The target is the stage 0 sporulation protein A homolog from a Clostridia bacterium: MEKARVLIVDDQEGVRQLLQETCLLLGYEAMTAKSGLEALDLVQKHNFQIALVDMKMPGLNGLSTTERLLATGKHLNIIVMSGFCDGESEISELSSHLEIAAVMKKPFDLEELKVVLEKNISK

The starting binder is a nanobody: QVQLQESGGGLVQAGGSLRLSCAASGSISSFNIMGWYRQAPGKQRELVAVISGGSALYADSVKGRFTISRDNAKNTVYLQMDSLRPEDTAVYYCNALQYGDSYEEYWGQGTQVTVSS

Computed backbone of the complex, before any changes:
């Protein structure tokens, strides 16, 4: 009945627009944040079921953003978007002491995004 | 650099069909997401259809009437538009995106579709 809401955190406008529009086509509500700090502000004001967080962002990076989002205590399933050049040690560290819902490796296609969202919307 | 060129637009009566083509100047196999947008006069550009891998998504306003497809061998993306309505009148733009470690996005110049009642 009520649509689940996805927060998209990525510093690239084209990525934010594409992912937001894709989420809308898949039947979700979506909001975007251009930085980890903006994402933290938005989660204080709105409820989200899922956050898609890019690993590499200027300023507060994806790892730090994820840590702080989890520290809010809100029920939020965090999916980290990781590129080929992102360090395996950073992702391993994230997984070893932070409870994230999933890691999506870029490039990912729409079926991968759809499946990951479906798997994590009900948790 | 890849350039995208749309073709196949024109004037058609309501209920008719058109097939839009978007030809790329190079290989499209590296683009993981391609799509069609449209912009009617005085309105914001809106997503019509997007294809990635073997999956396609459509705006509700065109679902069941439009079909997106891609042919990597011809470096071309298509939009088959059936049961056209006057409200489908717009400039249609092709878009290609590679979203990975690097971000690349290309747009065509657009092709006019006019649906008369």
């Amino acid at each position: 009945m009520e649509k689940a809401r996805v927060l998209i955190v990525d510093d690239q406008e084209g990525v934010r627009q594409l992912l937001q529009e894709t989420c809308l086509l898949l039947g979700y509500e979506a909001m975007t944040a251009k930085s980890g700090l903006e994402a933290l502000d938005l989660v204080q004001k709105h409820n989200f079921q899922i956050a898609l967080v890019d690993m590499k962002m200027p300023g507060l990076n994806g790892l730090s953003t994820t840590e702080r989002l989890l520290a809010t205590g809100k029920h939020l399933n965090i999916i980290v978007m990781s590129g080929f050049c992102d360090g395996e040690s950073e992702i391993s560290e994230l997984s070893s002491h932070l409870e994230i819902a999933a890691v999506m490796k870029k490039p990912f296609d729409l079926e991968e995004l759809k499946v990951v969202l479906e798997k994590n919307i009900s948790k | 650099q890849v350039q995208l060129q749309e073709s196949g637009g024109g004037l058609v009566q309501a209920g008719g069909s058109l097939r839009l083509s978007c030809a790329a100047s190079g290989s499209i196999s590296s683009f993981n997401i391609m799509g069609w947008y449209r912009q009617a006069p005085g309105k914001q550009r809106e997503l019509v259809a997007v294809i990635s891998g073997g999956s396609a998504l459509y705006a509700d306003s065109v679902k069941g009437r439009f079909t997106i497809s891609r042919d990597n061998a011809k470096n071309t993306v298509y939009l088959q538009m059936d049961s056209l309505r006057p409200e489908d009148t717009a400039v249609y733009y092709c878009n290609a995106l590679q979203y990975g470690d690097s971000y690349e996005e290309y747009w065509g110049q657009g092709t006019q579709v006019t649906v008369s009642s």

The site spans two helical stretches of the target, carrying Gly14, Val15, Leu18, Glu21 and Leu25 on one and Leu110 and Glu111 on the other. Loops add Gln12, Gly83 to Cys85, and Lys106 to Asp109.

Every structure and binding verdict here is computed, not measured. Numbering runs sequentially along each chain, not by an antibody scheme. Each design is built on the best one so far, its parent.

If p.Ser55Gly, p.Leu57Asp, p.Tyr99Gly and p.Asp101Asn go in, the parent is predicted to be by far the better binder. The variant has no reliable pose. Plausibly, glycine empties Tyr99's place against target Val15, Lys106 and Phe108, while Asp57 brings charge to target Leu26 and Leu110.

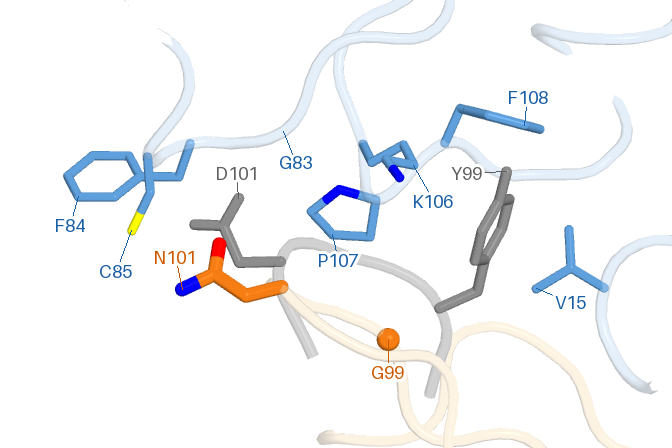
p.Tyr99Gly and p.Asp101Asn on the parent's pose, with old side chains gray, new ones orange, and target residues, including Val15, Phe84 and Phe108, blue. Throughout, dashed lines are the polar contacts of just the one model drawn; a bond that most other predictions lack is treated as absent in the text.

The sequence containing p.Ser52Arg, p.Asp101Gln and p.Tyr103Lys is expected to bind much more loosely. Its placement is uncertain, but arginine may crowd the spot where little Ser52 hydrogen-bonds to the backbone of target Leu110.

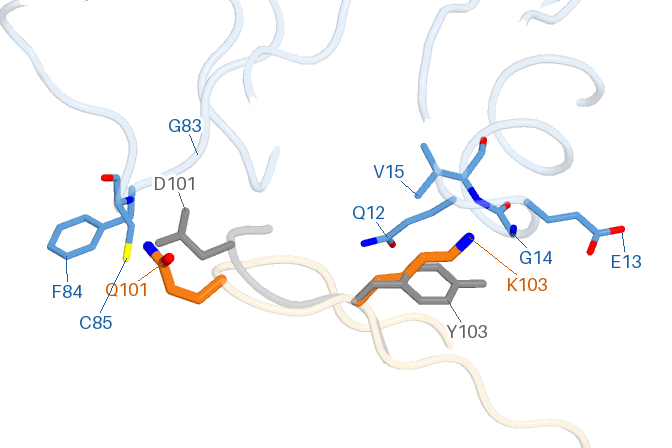
p.Tyr103Lys and p.Asp101Gln on the parent's pose, near target Gln12, Val15 and Phe84.

In the p.Ser55Ala, p.Leu57His and p.Asp101Gly design, modelled binding is far weaker than the parent's. No clear pose emerges. Histidine is a more polar partner for target Leu26 and Leu110, and glycine cannot supply Asp101's side-chain hydrogen bonds to the backbone of target Phe84 and Cys85.

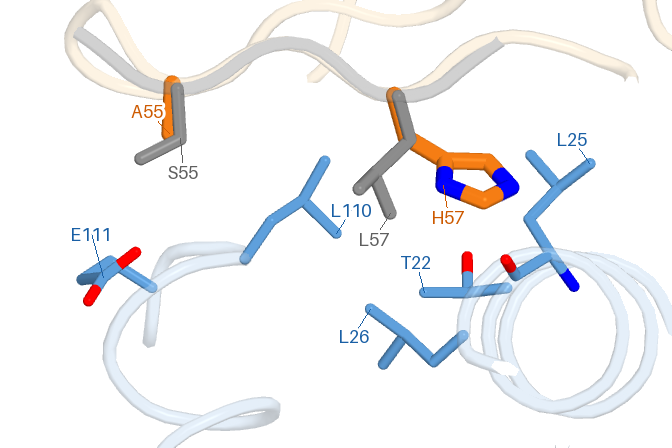
p.Leu57His and p.Ser55Ala on the parent's pose, near target Leu26, Leu110 and Glu111.

With p.Ile33Val, p.Ser52Arg and p.Gly100Lys installed, the prediction is a much inferior binder. Without a trustworthy pose the cause is open: Arg52 recurs, valine shortens the reach toward target Leu18, and Lys100 could repel target Lys106.

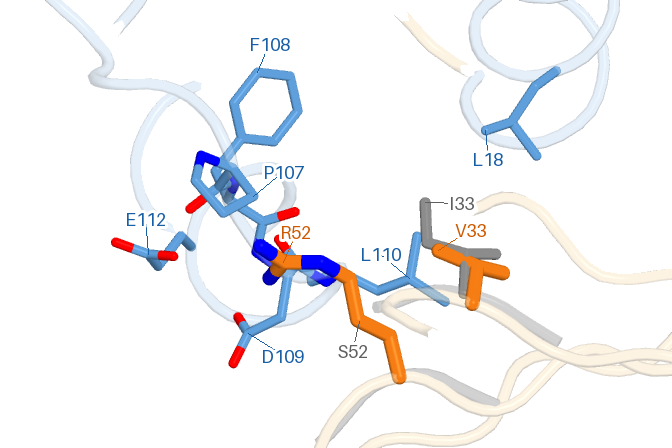
p.Ser52Arg and p.Ile33Val on the parent's pose, near target Leu18, Asp109 and Leu110.

If p.Tyr103Leu is made alone, the parent is expected to stay far ahead. Tyr103, in the binder's CDR3 loop, lies against target Gln12, Gly14 and Val15, whereas the variant cannot be placed reliably. Branched leucine is probably a poor substitute for tyrosine's flat ring over the backbone that glycine leaves exposed.

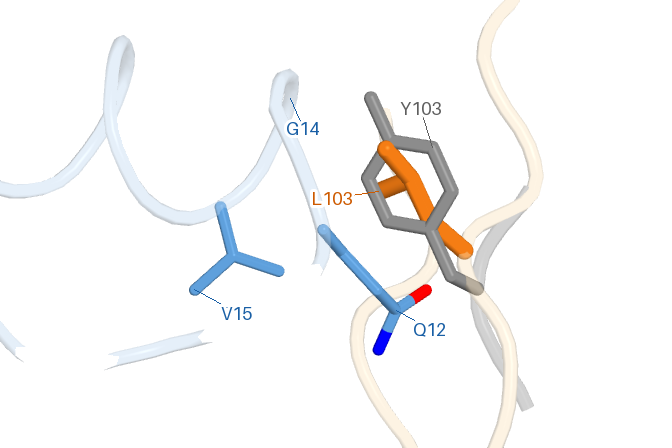
p.Tyr103Leu beside target Gln12, Gly14 and Val15.

The sequence carrying p.Tyr99Trp, p.Gly100Pro and p.Asp101Trp is predicted to bind far less tightly. It finds no convincing pose. Two large rings flanking a rigid proline may keep CDR3 from settling against target Phe108 and Phe84.

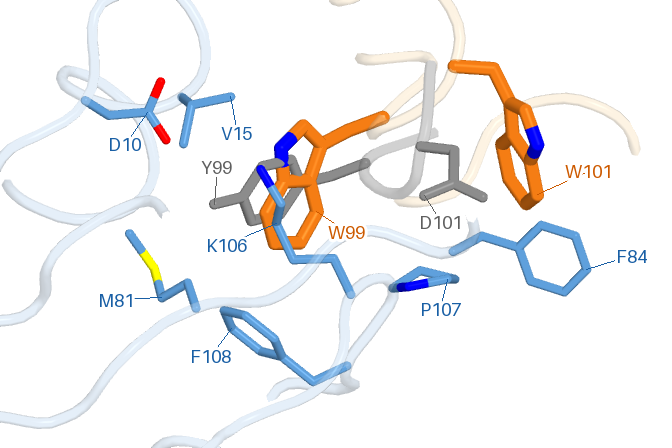
p.Tyr99Trp and p.Asp101Trp with target Asp10, Phe84 and Phe108.

In the p.Ser55Asp, p.Gln98Asp, p.Tyr99Phe and p.Tyr103Phe design, computed binding is much weaker. Two acids arrive and both tyrosine hydroxyls go, including Tyr99's link to target Asp10. With the pose unresolved, no single mutation can be blamed.

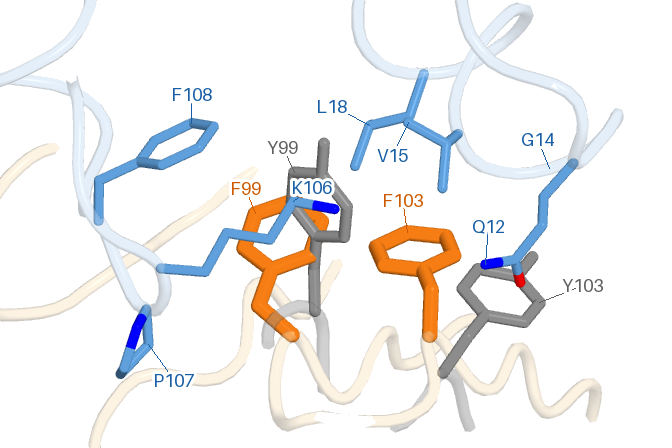
p.Tyr99Phe and p.Tyr103Phe with target Gly14, Val15 and Phe108.

With p.Asp101Met installed, the nanobody is modelled as an inferior binder. Its pose is uncertain, but methionine cannot reproduce aspartate's hydrogen bonds to the backbone of target Phe84 and Cys85, which suggests that a short polar group suits this spot.

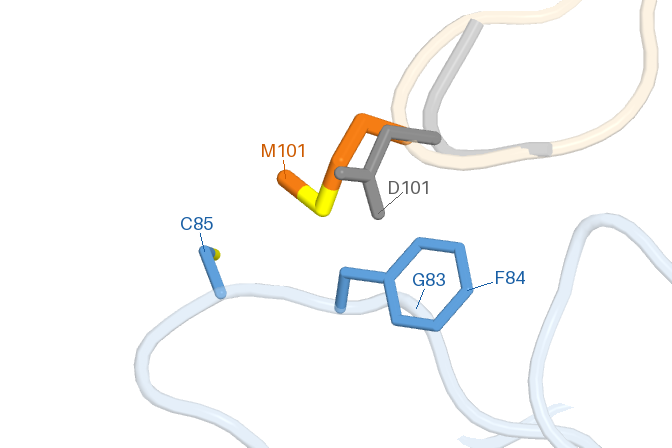
p.Asp101Met beside target Gly83, Phe84 and Cys85.

If p.Asn32Ser, p.Ile33Gly, p.Val50Gly and p.Ser55Lys go ahead, the parent is predicted to bind far better. No dependable pose results. The glycines strip away the side chains that cover target Leu18 and Leu110, a likely cost in hydrophobic burial.

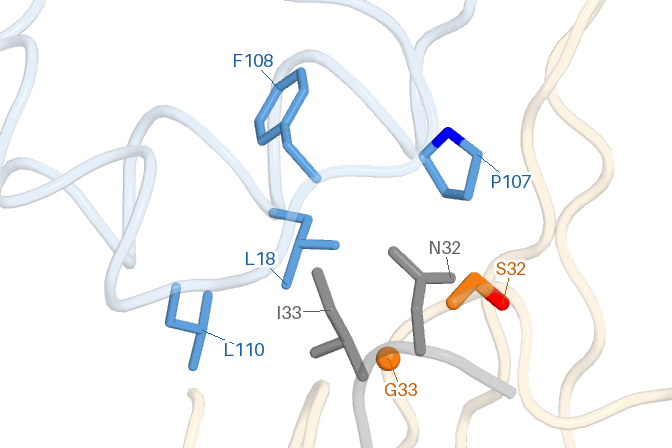
p.Asn32Ser and p.Ile33Gly with target Leu18, Pro107 and Phe108.

The sequence containing p.Gly53Asn, p.Ser55Gly and p.Leu97Phe is predicted to bind more tightly, and replaces the starting design as parent. Where Leu97 meets only target Leu18, the broader Phe97 also covers Gly14 and Val15. In CDR2, Ser52 and the backbones of Asn53 and Gly54 gain hydrogen bonds to target Asp109. Either the wider hydrophobic contact or this polar network could account for the gain.

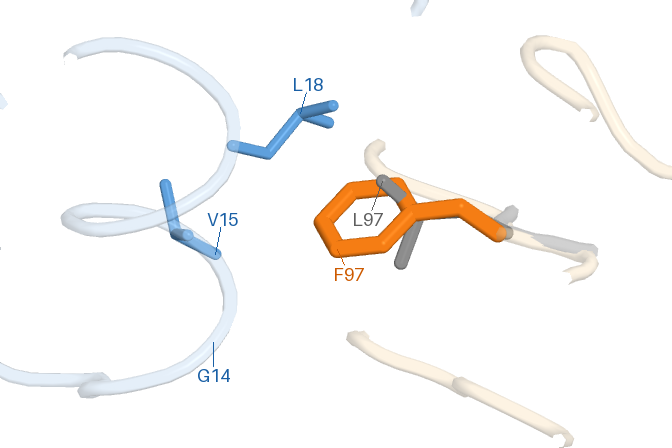
p.Leu97Phe beside target Gly14, Val15 and Leu18.

In the p.Ser52Gly, p.Leu57Val and p.Tyr99Asn design, modelled binding is weaker than in the new parent. Gly52 gives up hydrogen bonds to target Asp109 and Leu110, and Asn99 keeps only target Phe108 of tyrosine's partners. Val57 adds contact with target Leu25, apparently too little to compensate.

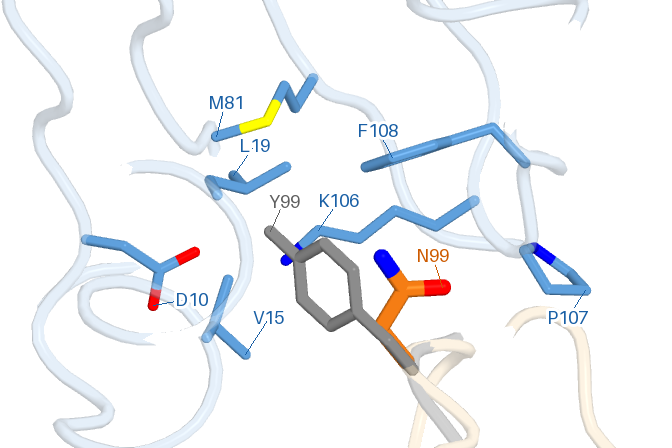
p.Tyr99Asn with target Asp10, Val15, Lys106 and Phe108.

With p.Ser52Tyr, p.Ala59Ile, p.Asp101Gly and p.Tyr103Lys installed, a far poorer binder is expected. Lys103 forms salt bridges with target Asp10, Asp11 and Asp54, but sits near the positive target Lys106. The pose shifts, taking binder Ile33 and Val50 off target Leu110 and binder Leu47 off target Leu25. The new charge pairs seem not to repay the lost hydrophobic contact.

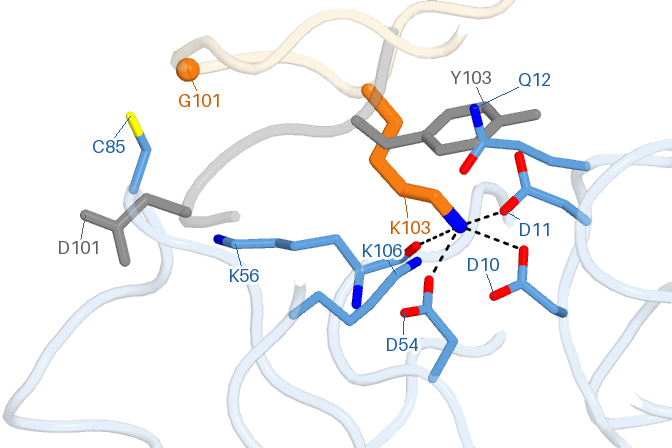
p.Tyr103Lys and p.Asp101Gly, with the parent laid onto the new pose, near target Asp10, Asp11, Asp54 and Cys85.

If p.Asp101Tyr goes in, the parent remains the better predicted binder. Tyrosine touches target Cys85 but loses the hydrogen bonds to that loop's backbone, and binder Ser52 and Asn53 lose theirs to target Asp109. As with methionine, extra bulk looks like a poor trade.

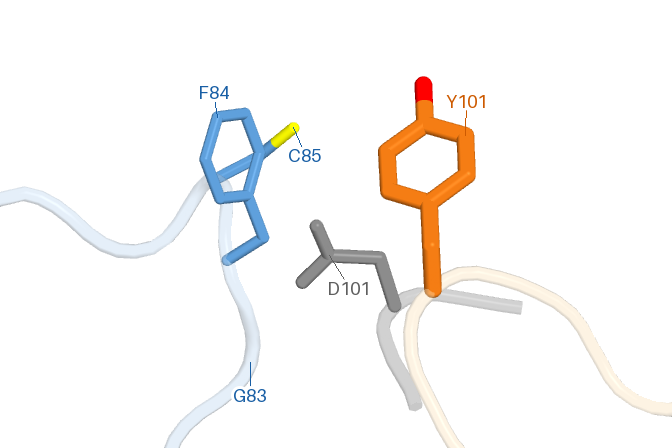
p.Asp101Tyr beside target Gly83, Phe84 and Cys85.

The sequence carrying p.Gly55Asp is computed to bind about as tightly as the parent, and is not kept. Asp55 contacts target Glu111, but its charge sits near both that acid and target Asp109, which loses its hydrogen bonds from CDR2. The contacts do not explain why this costs so little.

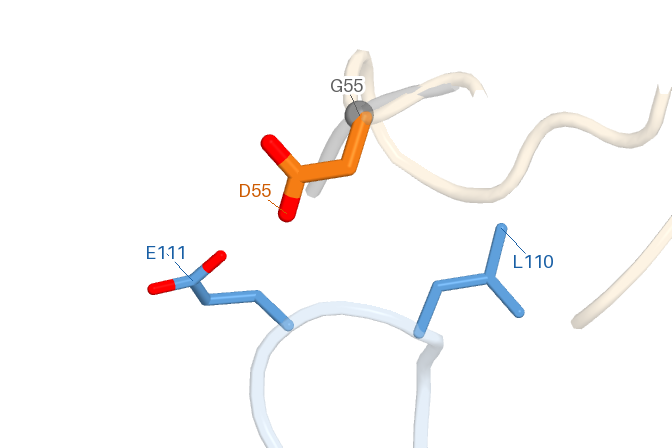
p.Gly55Asp beside target Leu110 and Glu111.

In the p.Glu104Tyr design, predicted binding is about as strong as before, so the parent stays. Neither side chain makes lasting contact with the target, which fits the indifference.

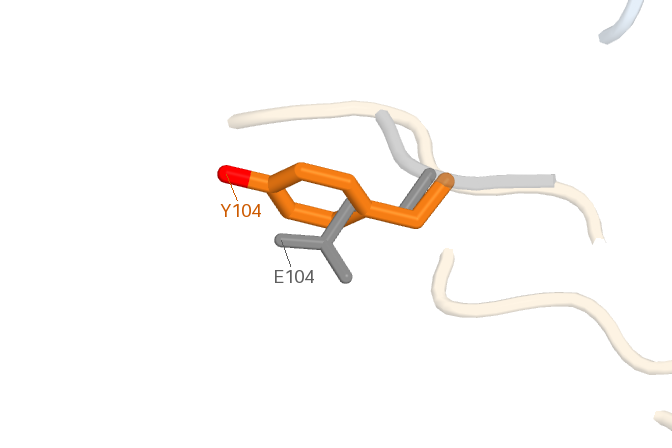
p.Glu104Tyr, with no target residue close enough to draw.

With p.Gly55Lys, p.Tyr99Phe, p.Ser102Gly and p.Glu105Gln installed, the nanobody is predicted to be a superior binder, and all four carry forward. Lys55 rests against the oppositely charged target Glu111. Phe99 loses the hydrogen bond to target Asp10 but keeps Val15, Lys106 and Phe108 and adds Pro107, so the ring seems to matter more than the hydroxyl. Gly102 and Gln105 only graze the target, while binder Tyr103 gains a hydrogen bond to the backbone of target Gly14. The credit belongs to the set.

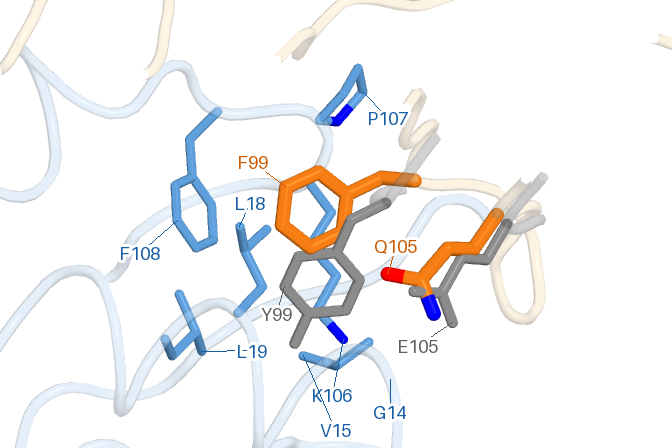
p.Tyr99Phe and p.Glu105Gln with target Gly14, Val15, Pro107 and Phe108.

If p.Ile33Leu, p.Lys55Asn, p.Tyr58Leu and p.Ala59Leu go ahead, the parent is expected to bind better. Asn55 hydrogen-bonds to target Glu111 and Leu59 reaches target Leu25. However, binder Ser52 loses its bond to the backbone of target Leu110, and binder Phe99 leaves target Pro107. These losses may outweigh the additions.

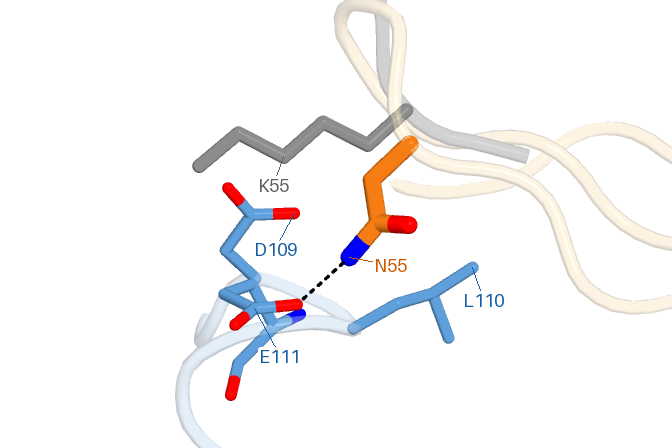
p.Lys55Asn beside target Asp109, Leu110 and Glu111.

The sequence containing p.Gly100Met, p.Asp101Trp and p.Tyr103Met is modelled as binding more loosely. Asp101 only brushes the target in this parent, and Trp101 gains contact with target Cys85. The likelier cost is Met103, which still covers target Gly14 and Val15 but lacks Tyr103's hydrogen bonds to target Gln12 and Gly14.

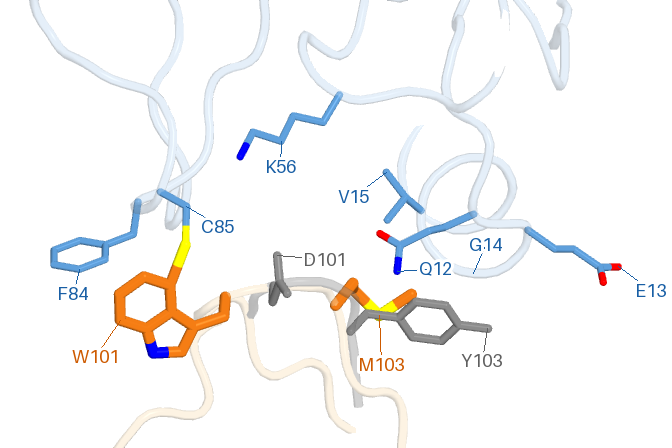
p.Tyr103Met and p.Asp101Trp with target Gln12, Gly14, Val15 and Cys85.

In the p.Met34Val design, predicted binding is stronger than the parent's, and the mutation is kept. Neither residue holds a contact with the target, and binder Leu57 and Phe97 actually lose touch with target Leu26 and Val15, respectively. An adjustment inside the nanobody is possible, but the contacts do not explain the gain.

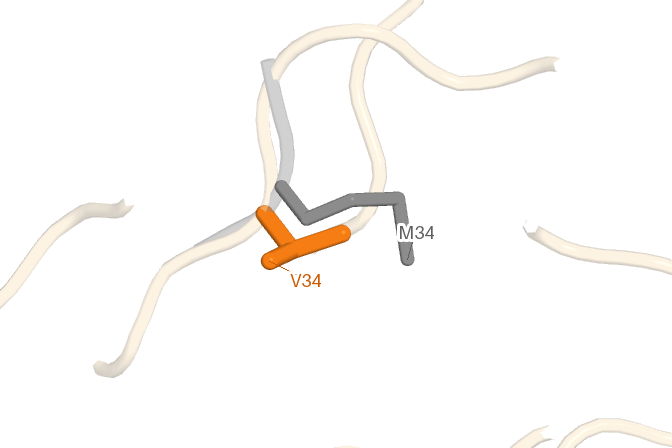
p.Met34Val, with no target residue close enough to draw.

That design is the best overall, with a confidently modelled interface and far better predicted binding than the start. It carries p.Met34Val, p.Gly53Asn, p.Ser55Lys (by way of glycine), p.Leu97Phe, p.Tyr99Phe, p.Ser102Gly and p.Glu105Gln.

Its sequence is: QVQLQESGGGLVQAGGSLRLSCAASGSISSFNIVGWYRQAPGKQRELVAVISNGKALYADSVKGRFTISRDNAKNTVYLQMDSLRPEDTAVYYCNAFQFGDGYEQYWGQGTQVTVSS

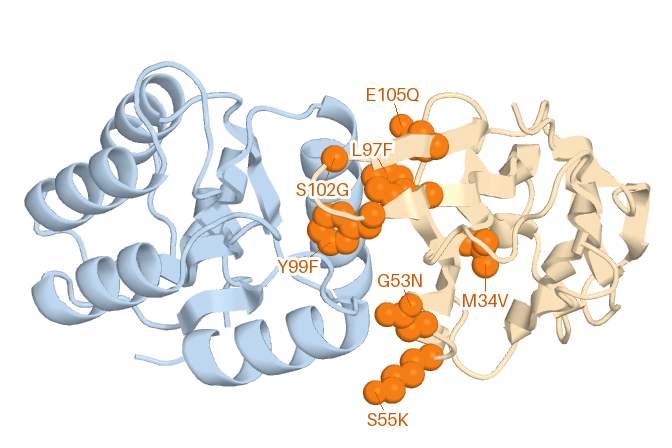
The final complex, with the target pale blue, the binder pale orange, and side chains that differ from the start as orange spheres.

For this target, the predictions favor three aromatic side chains in CDR3. Binder Phe97 covers target Gly14 and Leu18, binder Phe99 sits against target Val15 and Lys106 to Phe108, and binder Tyr103 lies over target Gln12, Gly14 and Val15, hydrogen-bonding to the Gly14 backbone. They also favor aliphatic cover for the target's leucines, with binder Ile33, Val50 and Leu57 around Leu110 and binder Leu47 against Leu25.

Among polar positions, they favor a small Ser52 bonded to the backbone of target Leu110, Asn53 paired with target Asp109, and aspartate at binder position 101. Binder position 55 is more tolerant, though lysine is a sensible neighbor for target Glu111, and valine at binder position 34 helps without steady contact.

They disfavor replacing Tyr103 with leucine or putting bulky residues at 101. On the less direct evidence of combined mutations, they also argue against removing the ring at 99, replacing Ser52, and giving up hydrophobic cover of target Leu110, even in exchange for salt bridges.